# Tuning a nanobody against UPF0102 protein A3738_15885

The target is UPF0102 protein A3738_15885 from unclassified Oleiphilus.

Target sequence: MNNKGTKYERLAEKHLLKNGLKLIARNYSCRLGEIDLIMRDHHAIVFVEVRYRKTDTFGSAQESINNPKQAKLVKTALLYMQQHKLFDSTCRFDTVTFDTHECKQPINWIKSAFGAH

Starting nanobody, numbered sequentially: QVQLVESGGGLVQAGGSLRLSCAASGSISGFYYMGWYRQAPGKQRELVAAILIGGERMYADSVKGRFTLSRDNAKNTVYLQMNSLKPEDTAVYYCNVMQYPKYWGQGTQVTVSS

Co-folded model of the target and the binder:
């Protein structure tokens, strides 16, 4: 785990804790993939992707996680929920994005960042 | 609110085939996958097969090569074709979507005799 990824994951965790979420796991890994943070928000299991990017690398910070990455996150989350007997729980996928070009690493937390809204 | 109806179960000899259907009605929005679970007596429900957001299909290792998912977008229906059935495939099969995992209906019974 590199120092940049760990730094931003810890910042994201602190932000989410301040907003009332509870930590379940950090850096969950299995044969299907990895999830940066797993949190609980009341009755929901929240799978969190922490992102760090330079604002001008691909033009827009509005680019979503592409479909292969979304599918990988969903596969990993399905395995996690099955293994931990959480398949009765509601779930969602959030992103926490850090943009270093503006405001010295502003935090952008998007609830339910992908899926059909 | 999503409404899912499973059908197509039954009794079949080992080596035979069945096709399960999961018809969705109402507005399907906000789901991350649509797929099939199964539960044998005394065991935990396990994921069998799913179509994920973006269209990718996944299968449990125990059914890979024998089971095939397909989707009819016009009918908003997902099918699970089960070939080369084995007694260990005996279970109640449930259709579900990830975002609404709390609602398990009656399912459809699949029984494979040796």
């Amino acid at each position: 785990m590199n120092n940049k990824g760990t730094k931003y994951e810890r910042l994201a965790e602190k932000h989410l804790l301040k907003n009332g979420l509870k930590l379940i796991a950090r850096n969950y890994s299995c044969r299907l993939g990895e999830i940066d943070l797993i949190m609980r928000d009341h009755h929901a299991i929240v799978f969190v992707e922490v992102r760090y990017r330079k604002t001008d690398t691909f033009g827009s910070a509005q680019e979503s996680i592409n479909n292969p990455k979304q599918a990988k996150l969903v596969k990993t989350a399905l395995l996690y929920m099955q293994q931990h007997k959480l398949f009765d729980s509601t779930c969602r996928f959030d992103t926490v994005t850090f943009d270093t070009h503006e405001c010295k690493q502003p935090i952008n937390w998007i609830k339910s960042a992908f899926g059909a809204h | 609110q999503v409404q899912l109806v499973e059908s197509g179960g039954g009794l079949v000899q080992a080596g035979g085939s069945l096709r399960l259907s999961c018809a969705a009605s109402g507005s399907i929005s906000g789901f991350y996958y649509m797929g099939w679970y199964r539960q044998a007596p005394g065991k935990q429900r396990e994921l069998v097969a799913a179509i994920l957001i973006g269209g990718e299909r996944m299968y449990a290792d125990s059914v890979k090569g024998r089971f095939t998912l397909s989707r009819d977008n016009a009918k908003n229906t997902v099918y699970l074709q089960m070939n080369s059935l084995k007694p260990e495939d005996t279970a109640v099969y449930y259709c579900n979507v990830m975002q609404y995992p709390k609602y398990w209906g009656q399912g459809t019974q699949v029984t494979v005799s040796s």

Every structure and binding outcome here comes from computation, not measurement.

## Round 1

Would F31S+Y33E+L52K disrupt binding?

Prediction: Yes, severely, leaving no reliable pose. The binder's Tyr33 rests against target Leu78, and its Leu52 against target Ala71 and Lys75, while its Phe31 only grazes the target. Placing charges at these largely nonpolar contacts is probably costly, though no single substitution can be blamed.

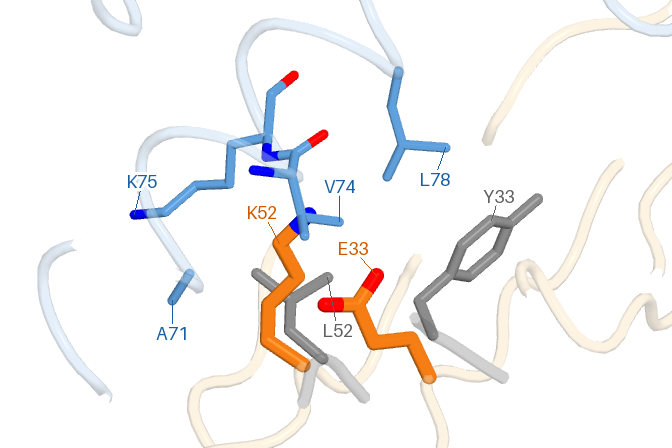
L52K and Y33E overlaid on the earlier pose near target Ala71, Lys75 and Leu78, with old side chains gray, new ones orange and target residues blue. These views use one predicted model apiece and draw its polar contacts as dashes; a bond that most other predictions lack is treated as absent in the text.

## Round 2

Which binds more strongly, L52V+M98Q or the starting design?

Prediction: The variant, by far, and it becomes the working design. In CDR2, Val52 keeps leucine's contacts and adds target Val74. In CDR3, Gln98 gives up methionine's contacts with target Ala77, Leu78 and Phe93 but hydrogen-bonds to target Thr90. The binder's Tyr33 also gains target Val74 and Met81. The credit belongs to the pair.

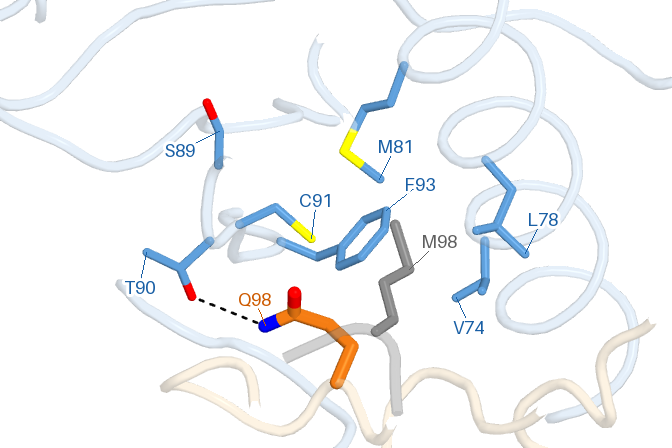
M98Q near target Leu78, Thr90, Cys91 and Phe93.

## Round 3

Does Y32L bind more tightly or more loosely than the working design?

Prediction: More tightly, so it is kept. In CDR1, leucine loses tyrosine's hydrogen bond to the backbone of target Phe114 but nestles against target Cys91, Phe93 and Phe114. The binder's Trp104 gains a hydrogen bond to target Asp88. A compact hydrophobic side chain seems to fit this patch better.

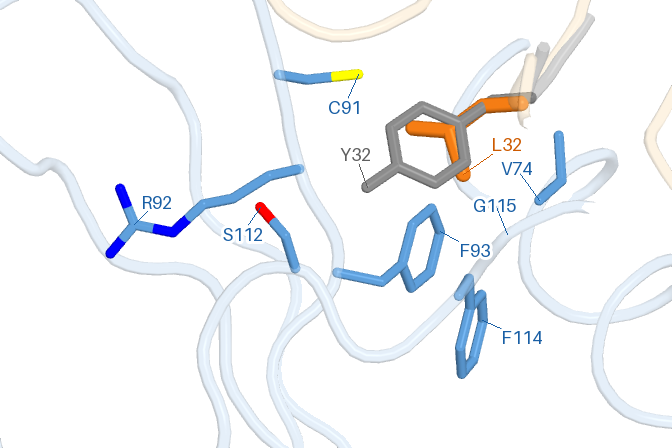
Y32L beside target Cys91, Phe93 and Phe114.

## Round 4

Is G30I+L32A+K102I likely to make the binder stickier?

Prediction: No, far less sticky, with no dependable placement. Alanine probably cannot fill the binder's Leu32 site. Isoleucine at 102 cannot reproduce lysine's side-chain hydrogen bonds to the backbone of target Phe87 and Ser89, and at 30 it adds bulk. Any of these could contribute.

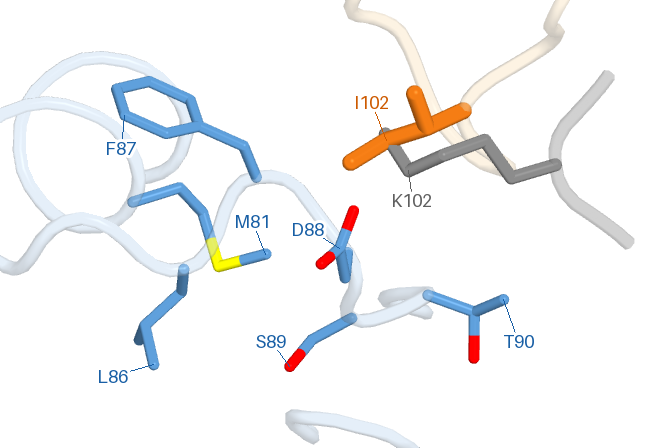
K102I beside target Phe87, Asp88, Ser89 and Thr90.

## Round 5

Does binding drop with G30R+L32M+Y33G?

Prediction: Yes, steeply, and the pose becomes uncertain. Glycine removes the binder's ring lying across target Val74, Leu78 and Met81, a plausible cause. The accompanying arginine and methionine in CDR1 cannot be judged separately.

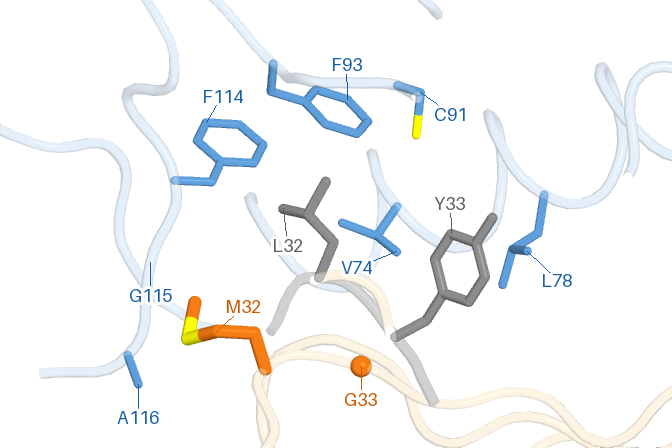
L32M and Y33G overlaid on the earlier pose near target Val74, Leu78 and Phe93.

## Round 6

Is Y33R+Q98Y a gain or a loss for binding?

Prediction: A large loss, without a credible complex. Arginine brings charge to the nonpolar helix face under the binder's Tyr33. Tyrosine at 98 replaces the amide that hydrogen-bonds to target Thr90 and the Cys91 backbone. Either mismatch might suffice.

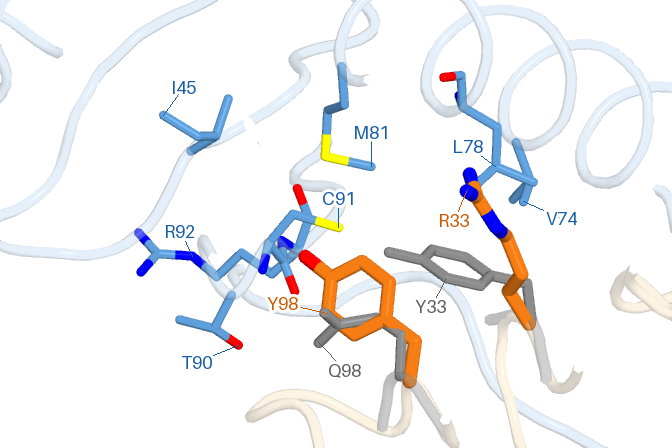
Q98Y and Y33R overlaid on the earlier pose near target Leu78, Thr90 and Cys91.

## Round 7

Would M58D+Q98L disrupt binding?

Prediction: Yes, badly, and no pose can be trusted. Leucine cannot make the side-chain hydrogen bonds of the binder's Gln98. Aspartate might seem a good partner for target Lys75, but it sacrifices the methionine lying against that residue, and the binder's Glu56 already offers a negative charge nearby.

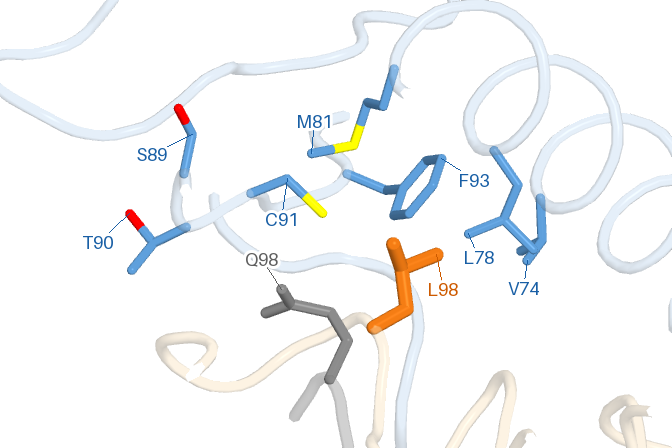
Q98L near target Thr90, Cys91 and Phe93.

## Round 8

Which binds more strongly, I53L+Q98R or the working design?

Prediction: The working design, by far; the variant finds no convincing position. Leucine reshapes the binder's contact with target Gln70, Val74 and Phe114. Arginine may be too long for glutamine's hydrogen bonds, although the two effects are inseparable here.

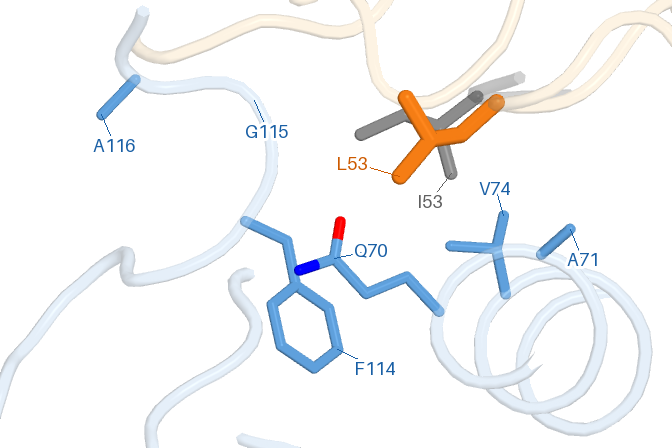
I53L near target Gln70, Val74 and Phe114.

## Round 9

Does G30N+Q98N+K102R bind more tightly or more loosely?

Prediction: More loosely. The binder's Asn30 touches target Ala116, and its Arg102 preserves lysine's hydrogen bonds. However, the shorter Asn98 loses its bonds to target Thr90 and Cys91, and the binder's Tyr37 and Trp104 leave target Phe87. Reach at position 98 may therefore matter as much as polarity.

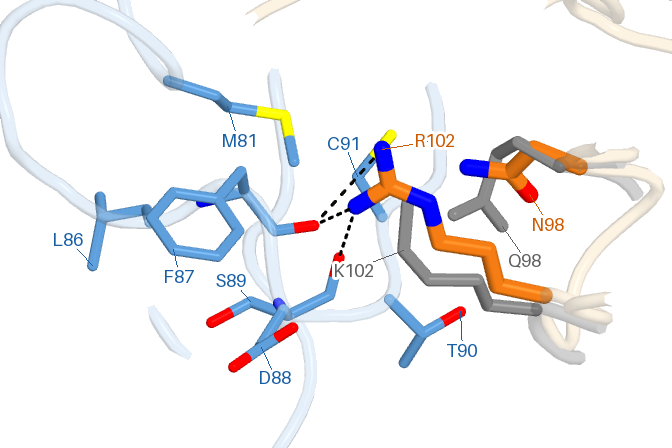
K102R and Q98N beside target Phe87, Ser89, Thr90 and Cys91.

## Round 10

Is L32I+I53V likely to make the binder stickier?

Prediction: No, likely unchanged, so the working design stays. The binder's Ile32 keeps target Phe93 and trades Cys91 and Phe114 for Val74, while its Val53 retains only target Gln70. These sites appear to tolerate some reshuffling of branched hydrophobic side chains.

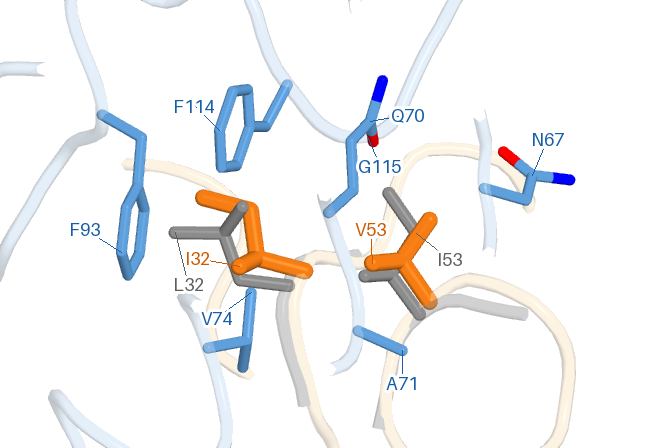
L32I and I53V near target Gln70, Val74, Phe93 and Phe114.

## Round 11

Does binding drop with Y33D?

Prediction: Yes, sharply, leaving no reliable pose. This lone substitution isolates the binder's position 33. A short, charged aspartate presumably cannot cover target Val74, Leu78 and Met81, and would be costly to bury there.

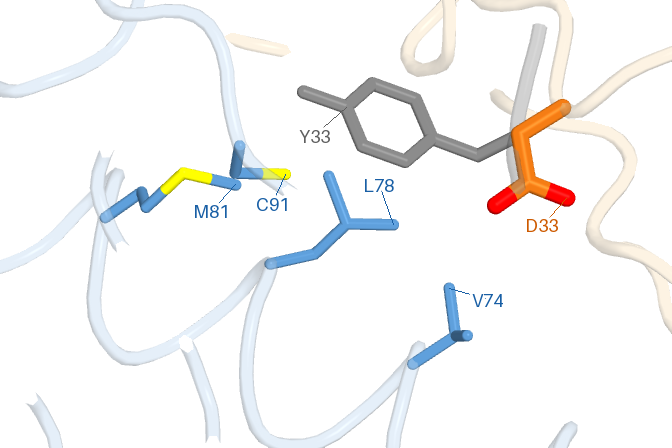
Y33D overlaid on the earlier pose near target Val74, Leu78 and Met81.

## Round 12

Is G30F+M58Q a gain or a loss?

Prediction: A heavy loss, with the binder's placement unresolved. Phenylalanine may crowd the target's Gly115 and Ala116, which the binder's Gly30 only brushes. Glutamine makes the contact with target Lys75 more polar. The light original contacts do not explain so large a fall.

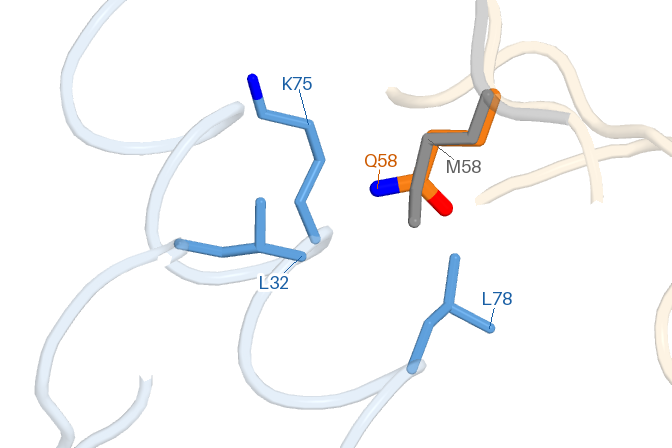
M58Q overlaid on the earlier pose near target Leu32, Lys75 and Leu78.

## Round 13

Would G30Y+L32M+Y33L disrupt binding?

Prediction: Yes, severely, and no trustworthy complex emerges. Leucine keeps the binder's position 33 hydrophobic but lacks tyrosine's broad ring. Added bulk at 30 and a more flexible chain at 32 could also be responsible.

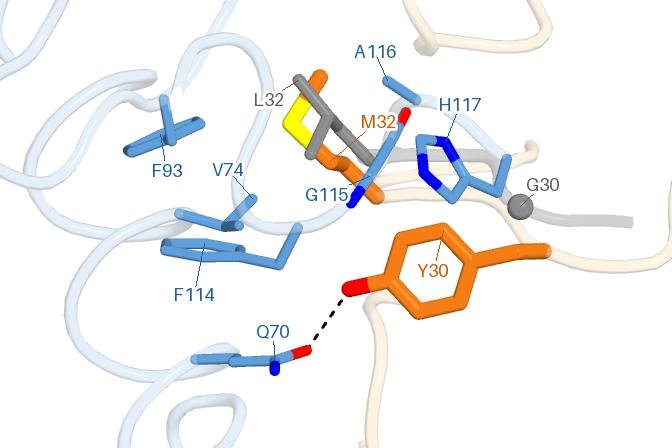
L32M and G30Y near target Phe93, Phe114, Gly115 and Ala116.

## Round 14

Which binds more strongly, Y33G or the working design?

Prediction: The working design, by a wide margin; the variant has no dependable pose. Glycine introduces no charge, so losing the side chain over target Val74, Leu78 and Met81, perhaps with added loop flexibility, seems enough. This substitution alone could account for round 5.

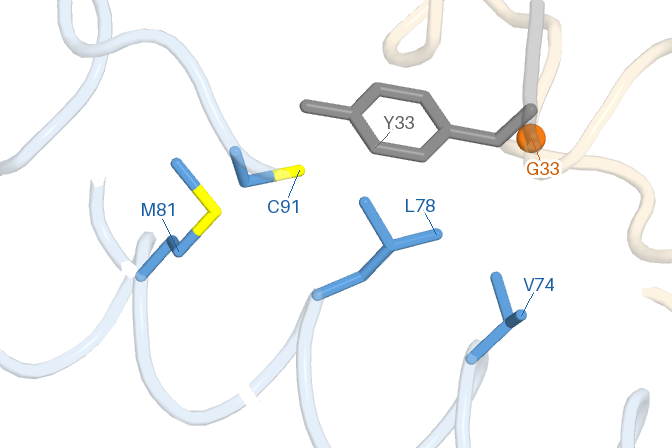
Y33G facing target Val74, Leu78 and Met81.

## Round 15

Does G30I+Y33V+A50I bind more tightly or more loosely?

Prediction: Far more loosely, with no settled position on the target. Valine probably covers too little of the helix under the binder's Tyr33. Enlarging its Ala50, which skims target Leu78, does not rescue the design and may add crowding, as may Ile30.

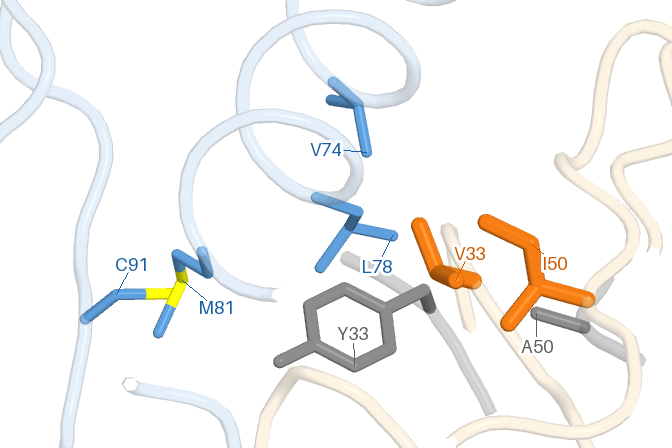
Y33V and A50I near target Val74, Leu78 and Met81.

## Round 16

Is V52T likely to make the binder stickier?

Prediction: No, much less sticky. Threonine resembles valine in shape but swaps a methyl for a hydroxyl. It keeps target Ala71 and Val74 yet loses Lys75. The binder's Tyr33 also slips off target Met81, and its Ile53 off Val74. This site apparently needs a fully nonpolar side chain.

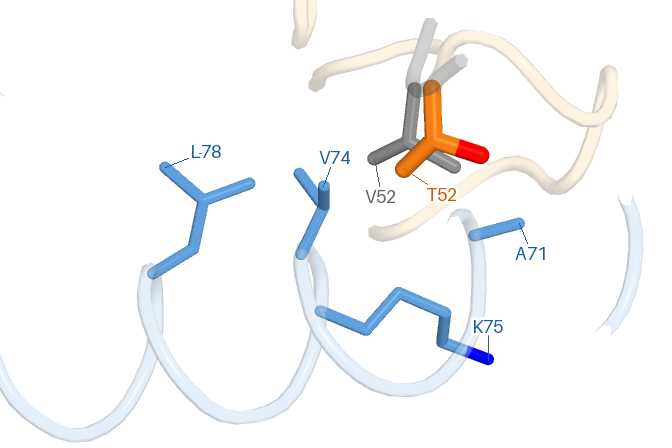
V52T against target Ala71, Val74 and Lys75.

## Round 17

Does binding drop with S29P+V52I+P101V?

Prediction: No, it holds steady, and the working design stays. The binder's Ile52 preserves valine's contacts, consistent with a nonpolar preference. Its Pro29 and Val101 only graze the target. A backbone hydrogen bond appears between binder Gly30 and target Ala116, while one between binder Lys102 and target Thr90 disappears.

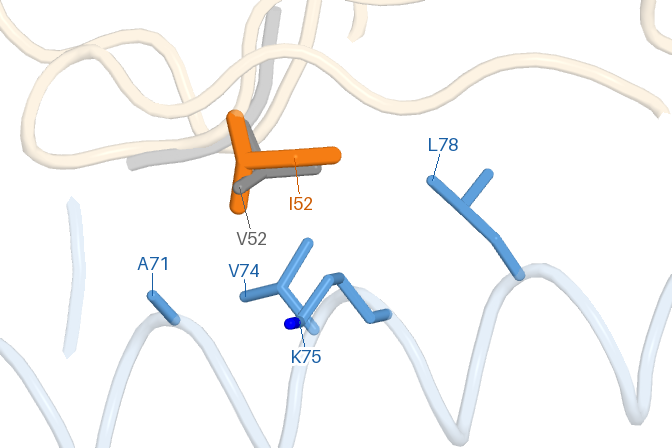
V52I against target Ala71, Val74 and Lys75.

## Round 18

Is Q99L+Y100R+P101S a gain or a loss?

Prediction: A gain, and it becomes the working design. The binder's Gln99 and Tyr100 made little contact. Now Leu99 leans on target Ala116, while Arg100 reaches target His117 and takes over from Lys102 in bonding to Thr90 through its backbone. Ser101 stays peripheral, and binder Gly30 bonds to target Ala116. Engaging the end of the target chain may explain the combined benefit.

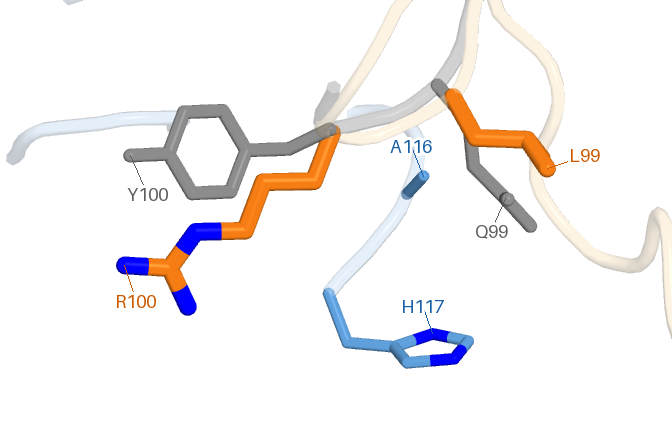
Y100R and Q99L beside target Ala116 and His117.

## What this target wants

The best design carries Y32L+L52V+M98Q+Q99L+Y100R+P101S and is predicted to bind far more strongly than the start, in a well-defined pose.

Final sequence: QVQLVESGGGLVQAGGSLRLSCAASGSISGFLYMGWYRQAPGKQRELVAAIVIGGERMYADSVKGRFTLSRDNAKNTVYLQMNSLKPEDTAVYYCNVQLRSKYWGQGTQVTVSS

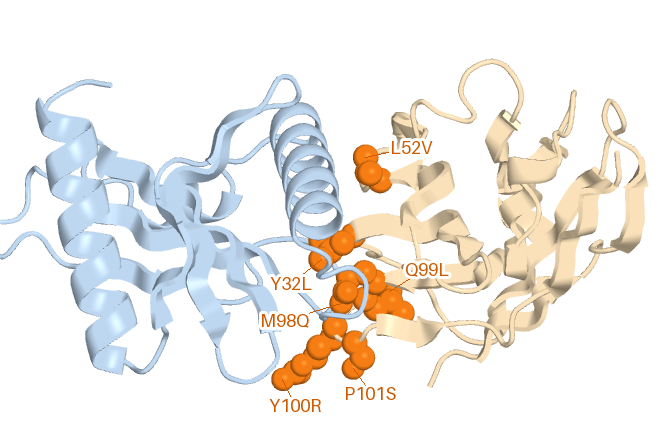
The final complex, with the target pale blue, the binder pale orange and side chains that differ from the start as orange spheres.

The predictions favor nonpolar coverage of the target's helix from Gln70 to Met81. On the binder, that means Tyr33 over target Val74, Leu78 and Met81, with valine or isoleucine at 52, supported by Ile53 and Met58. Leucine at 32 suits target Phe93 and Phe114 better than tyrosine does.

Along the target's Phe87 to Cys91 stretch, they favor hydrogen bonds from the binder's Gln98 and Lys102, with its Tyr37 and Trp104 against Phe87. Its Leu99 and Arg100 extend the interface to target Ala116 and His117, though neither is tested alone.

The clearest things to avoid are aspartate or glycine at binder position 33 and threonine at 52. Every variant that replaces Tyr33, Gly30 or Gln98 is predicted to bind worse, but the evidence for the latter two comes only from combined substitutions.